A minibinder against an Alba-like domain protein

The target was the DNA/RNA-binding protein Alba-like domain-containing protein from Phlebotominae.

Target sequence: MGKNKKRQRQEKVHKVEAKESQSCKESSSDGAPTMTVKSGTKVENVLKFSRKTLEEGKHRKIFWTGNGKAITRTISCAETLKRHFQLHQVTEISQESAQEGAGKVTYIPSIRILQSLDKIDPSTPG

Starting binder: NEEEIEILAAQLSFLLDYLEKLDDYELIKRDFGRRLKSKNSYIRAKKPGSGKFYSQKEVKRALKKLAKENSFAKYFYERYF

A model of the two together, with the target as the first chain:
Amino acid sequence: MGKNKKRQRQEKVHKVEAKESQSCKESSSDGAPTMTVKSGTKVENVLKFSRKTLEEGKHRKIFWTGNGKAITRTISCAETLKRHFQLHQVTEISQESAQEGAGKVTYIPSIRILQSLDKIDPSTPG
Amino acid sequence: NEEEIEILAAQLSFLLDYLEKLDDYELIKRDFGRRLKSKNSYIRAKKPGSGKFYSQKEVKRALKKLAKENSFAKYFYERYF
């Protein structure tokens, strides 16, 4: 009667994805938070965290990152946050490499969006 | 430099064509419904294999060239330039 319980491991694939959505907040190298957006990211959660971060004054900048399918959601998050704050923004477009183990390298489009309560010099690398 | 503009245009075309094929493309258009340039916002593009960026003039010209055929390029051009 319990022999089908191994099937639950395959259903747990969704659970792993959900955990990634809950832990999509990461610190940047300069101390400002980086919001890593993935296809399964719950937008309301990352926006709530971002609003709180700026409202409390702990940081004056937020970074957003996303690649591939997540790029549109990443842009949408950043634009939604701009509705609540007067934000300066730098949008960076790039390609990230992904190694496939067979010596093959593929490129995937990537976006990084800096949003700041303070003015940003666009000539300075971020 | 016309060669760097063509390289950038090819790089951007790859990204922008990818974005147009996404199922949520219409959601992006709705969220970016504003056409007016934002004085507080900038766009830049990284050169492949380096930590350097294309000049703002190069990005502007590449986006203008692509905007004739690509809605994302048109949106980025109008919002940032």

Every structure and outcome described here was predicted by computation, and none was measured in a laboratory.

The first candidate, F14V+R79N, came out behind the starting design in the prediction. The binder's Phe14, in helix 1, had rested against target Pro109, and its Arg79, in helix 4, had formed a salt bridge with target Glu79. The variant could not be placed reliably, leaving open whether the lost ring or the lost charge mattered more.

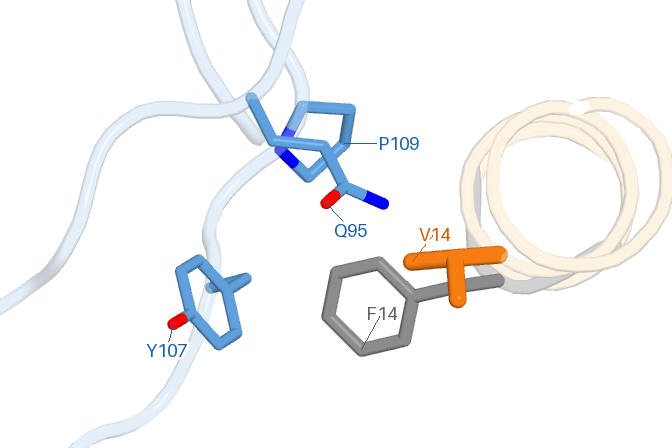
F14V near target Gln95, Tyr107 and Pro109, with the old side chain gray, the new one orange and target residues blue. Here and below, any dashes link polar atoms that lie close in one sampled model; only those that persist from model to model count as bonds in the text.

N40Q performed about as well as the start in silico. The longer loop residue kept its backbone pairing with target Gln89 and added hydrogen bonds to target His88. Binder Ser41, however, lost its hydrogen bond to target Lys82, perhaps offsetting the gain. The replacement was not kept.

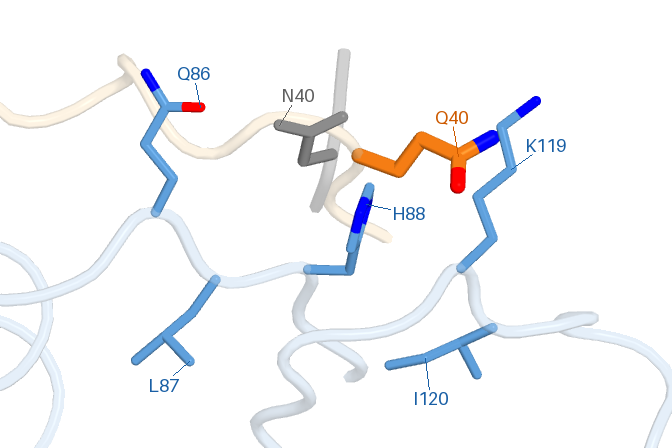
N40Q with target Gln86, Leu87, His88, Lys119 and Ile120.

R79K also finished roughly level and was set aside. Like arginine, lysine paired with target Glu79 while lying near the positive target Lys82, suggesting that either long, basic side chain could serve.

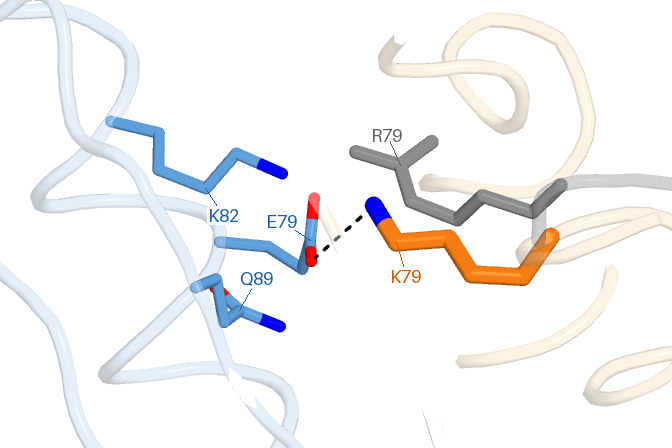
R79K with target Glu79, Lys82 and Gln89.

I43R fell far behind the start in the prediction. Binder Ile43 had packed against target Thr91 and Ile93, where the binder's strand paired with a strand of the target. No dependable arrangement emerged for the variant, probably because a long, charged side chain fitted poorly into a space suited to a compact hydrophobic one.

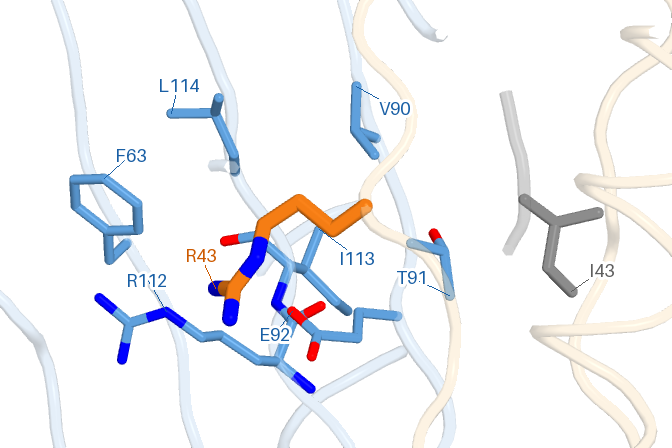
I43R laid onto the earlier design's pose, with nearby target residues including Phe63, Thr91 and Arg112.

F53I+R79K left the prediction essentially unchanged, and the start remained the current lead. The binder's Phe53, in a loop, had lain against target Glu92 and Pro125, whereas isoleucine only grazed Glu92. Binder Lys79 again preserved the salt bridge. The ring's contacts therefore seemed dispensable.

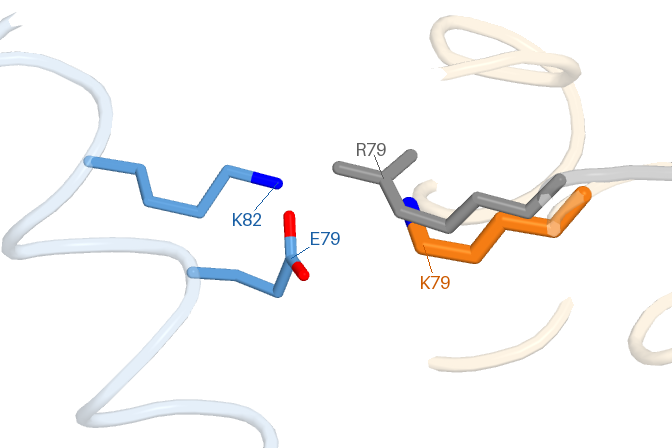
R79K beside target Glu79 and Lys82.

S38N was on a par with the start in silico and was not adopted. Serine and asparagine alike only brushed target Lys82 from this loop position. Elsewhere, binder Tyr75 gained a hydrogen bond to target Glu79, while binder Asp24 stopped packing against target Thr72.

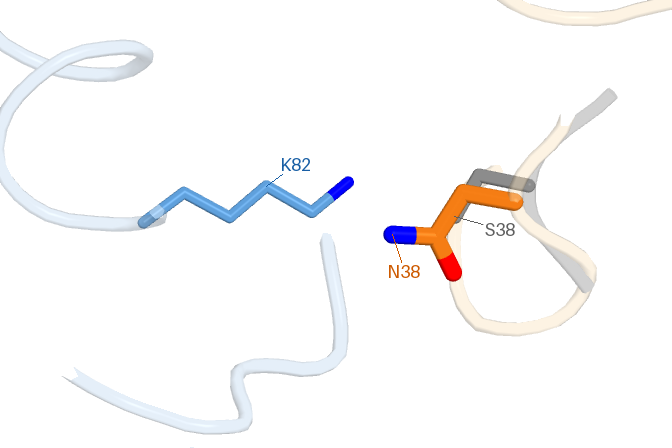
S38N with target Lys82.

L22A+R30K outperformed the start in silico and became the current lead. In the loop after helix 1, binder Leu22 had leaned on target Lys69; the smaller alanine met target Thr72 instead, and binder Leu19 now reached Thr72 too. Binder position 30, in helix 2, made no lasting contact as either arginine or lysine. Trimming the loop residue may have let this region settle against the target's helix, although neither replacement was tested alone.

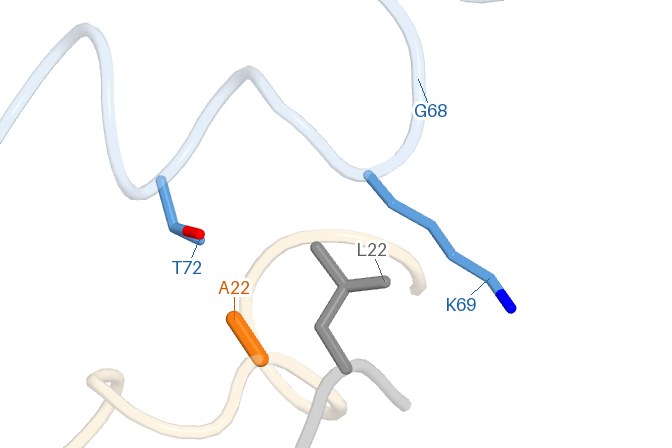
L22A with target Gly68, Lys69 and Thr72.

A45V came out far ahead of the current lead in the prediction and was carried forward with L22A and R30K. Alanine, in the binder's strand, had scarcely reached target Ile93, whereas valine packed against it. Valine's branched side chain favors strand geometry and offers more nonpolar surface, which plausibly explained the gain. Farther away, binder Asp24 acquired a salt bridge with target Arg73 and binder Tyr75 met target Ile75, though binder Leu12 lost its contact with target Ile93.

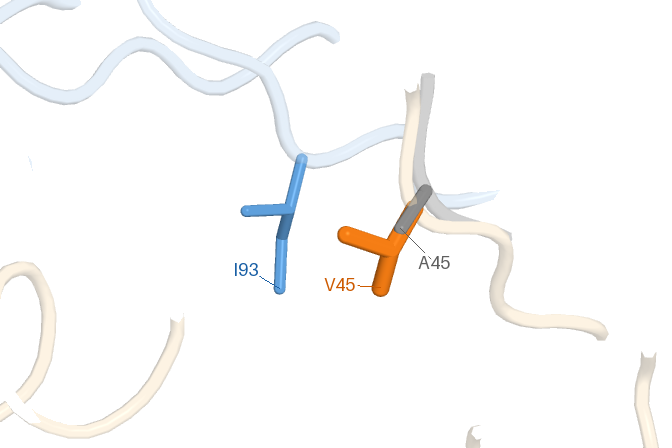
A45V with target Ile93.

Q11A+R35P underperformed the new lead in silico. Binder Gln11, in helix 1, had rested on target Gln95, and alanine held no consistent contact. Binder loop position 35 had no regular partner before or after, but binder Arg44 lost a hydrogen bond to the backbone of target Thr124. The shortened side chain, the stiffer loop or both could have been responsible.

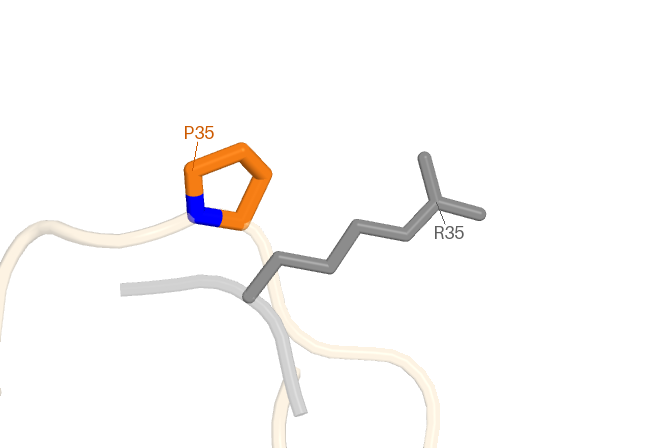
R35P, with the old binder laid onto the new pose and no target residue close enough to draw.

With A22P+Y80I, the design dropped far behind the current lead in the prediction. Binder Tyr80, in helix 4, had hydrogen-bonded to target Gln89 and Thr91; isoleucine, shorter and lacking a hydroxyl, engaged neither. Proline gave up alanine's contact with target Thr72. Nearby, binder Leu19 lost its packing and Asp24 its hydrogen bond with that threonine, and the salt bridge to target Arg73 disappeared. With two regions disturbed, the loss could not be assigned to one replacement.

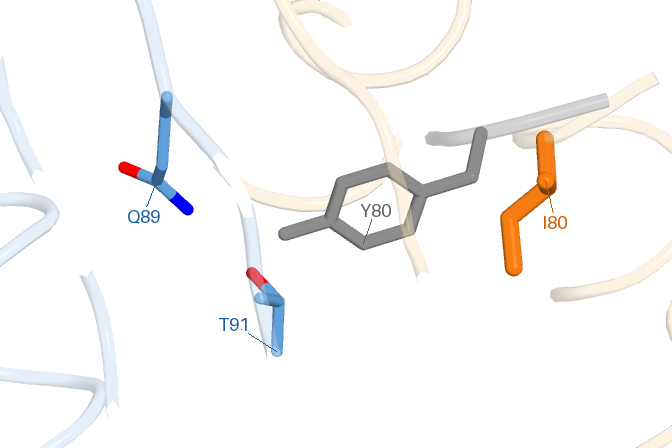
Y80I with target Gln89 and Thr91.

Q11S+R79H underperformed by a wide margin in silico. Serine only skimmed target Gln95, and histidine, shorter than arginine and usually neutral, did not maintain the salt bridge to target Glu79. The binder shifted on the target, also losing the Asp24 salt bridge to target Arg73 and the Ser41 hydrogen bond to target Lys82. Both replacements may have contributed.

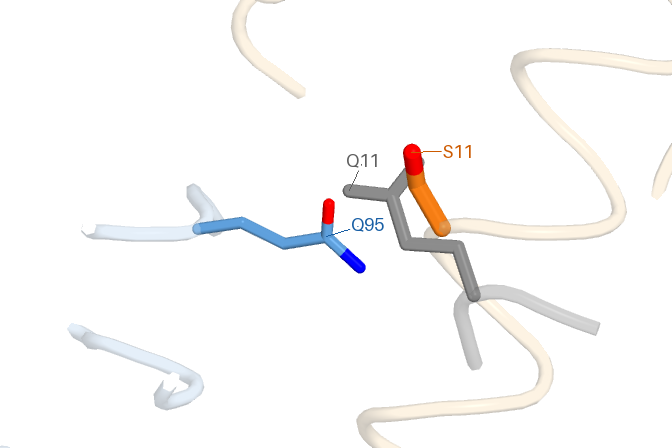
Q11S with target Gln95.

Q11A on its own came out far behind the current lead in the prediction. Glutamine's packing against target Gln95 gave way to a backbone hydrogen bond, which apparently could not compensate. Every candidate that shortened this side chain had lost ground, suggesting that its reach mattered. The contacts did not explain why the setback was smaller when R35P was also present.

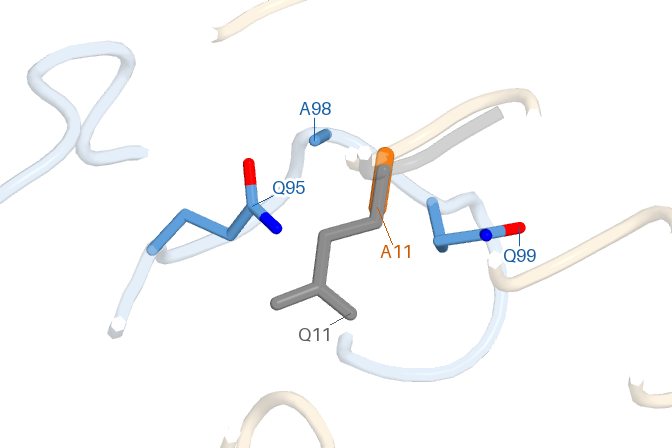
Q11A with target Gln95, Ala98 and Gln99.

K46T greatly underperformed the current lead in silico. Just beyond the binder's strand, threonine retained the backbone pairing with target Ile93 and the contact with target Ser94, but lysine's salt bridge to target Glu92 was gone. Binder Phe14 also parted from target Tyr107 and Ile108, and binder Leu15 from target Pro109. The charge pair may thus have helped seat helix 1 as well as the strand.

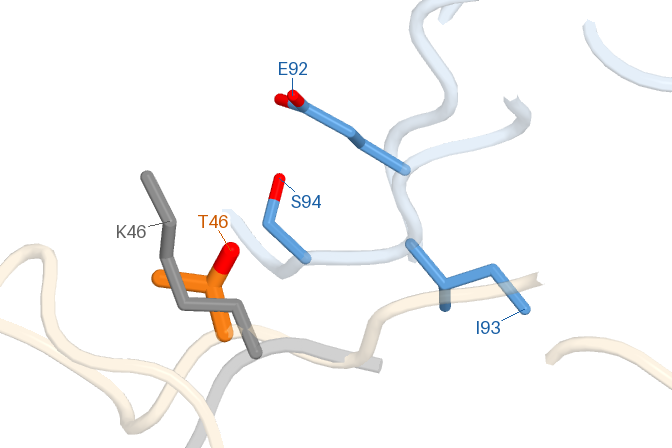
K46T with target Glu92, Ile93 and Ser94.

S38G ended up behind the current lead in the prediction. The faint contact with target Lys82 persisted, while binder Asp24 lost its hydrogen bond to target Thr72. The local contacts offered little explanation. Since asparagine had been tolerated here in the starting design, glycine's extra flexibility may have loosened the loop leading into the strand.

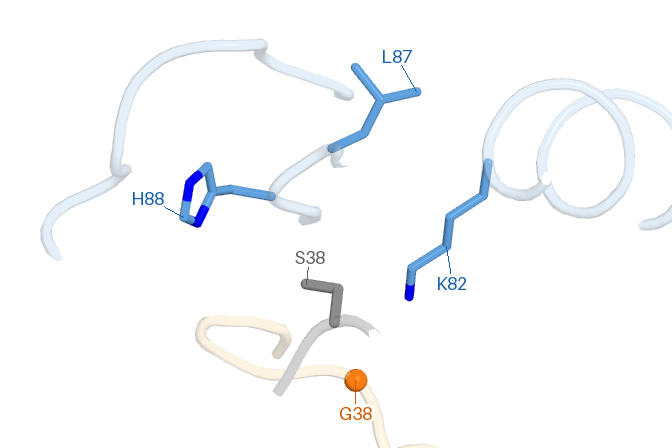
S38G with target Lys82, Leu87 and His88.

For L15I, the predicted result was a large step backward. Binder Leu15, in helix 1, had touched target Ile71, Ile93 and Pro109 together. Isoleucine kept the latter two but missed Ile71, and binder Tyr80 stopped packing against target Thr91. The two side chains are equal in size, but isoleucine branches closer to the backbone and is less favorable in helices, so shape probably mattered here.

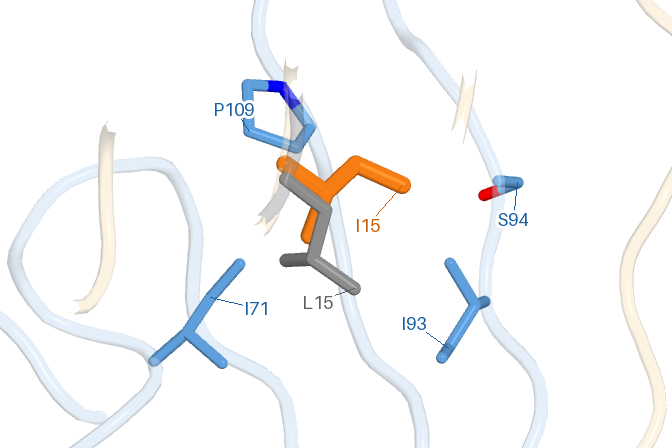
L15I with target Ile71, Ile93, Ser94 and Pro109.

Y25E outperformed the current lead in silico and was retained. Neither tyrosine nor glutamate at this helix 2 position stayed in contact with the target, so direct contacts did not account for the gain. An added negative charge might have complemented the basic residues along the target's helix, or simply suited an exposed site.

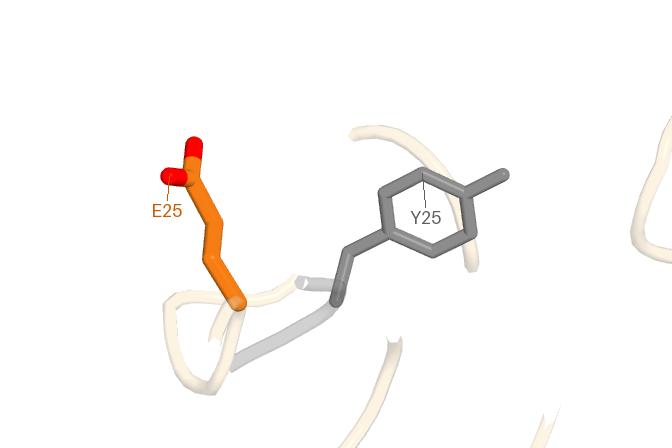
Y25E, with no target residue close enough to draw.

The best design overall combined L22A+Y25E+R30K+A45V. It came out far ahead of the start in the prediction, and its interface was modelled with confidence.

Final binder: NEEEIEILAAQLSFLLDYLEKADDEELIKKDFGRRLKSKNSYIRVKKPGSGKFYSQKEVKRALKKLAKENSFAKYFYERYF

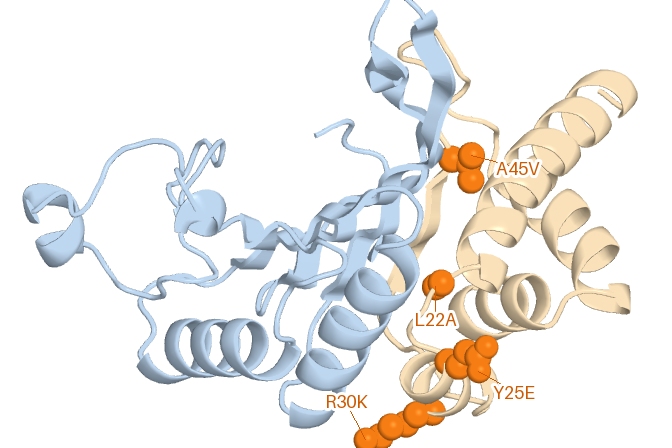
The whole final complex, with the target pale blue, the binder pale orange and side chains that differ from the start as orange spheres.

Taken together, the predictions favored a binder that paired its backbone with the target's strand at Gln89, Thr91 and Ile93 and covered the adjoining nonpolar surface. That called for compact hydrophobic side chains at binder positions 43 and 45, with valine much preferred to alanine at 45, and for leucine at 15 to span target Ile71, Ile93 and Pro109. Around this core, they favored a positive charge at binder position 46 for target Glu92 and glutamine's reach at 11 for target Gln95.

With less certainty, because the losses and gains came from paired replacements, they also favored a binder with an aromatic ring at 14, alanine at 22, a hydrogen-bonding tyrosine at 80, and arginine or lysine at 79 facing target Glu79. Glutamate was preferred to tyrosine at binder position 25, while 40 and 53 tolerated the changes tried. The choices to avoid were arginine at 43, isoleucine at 15, a short side chain at 11, loss of the charge at 46 and glycine at 38.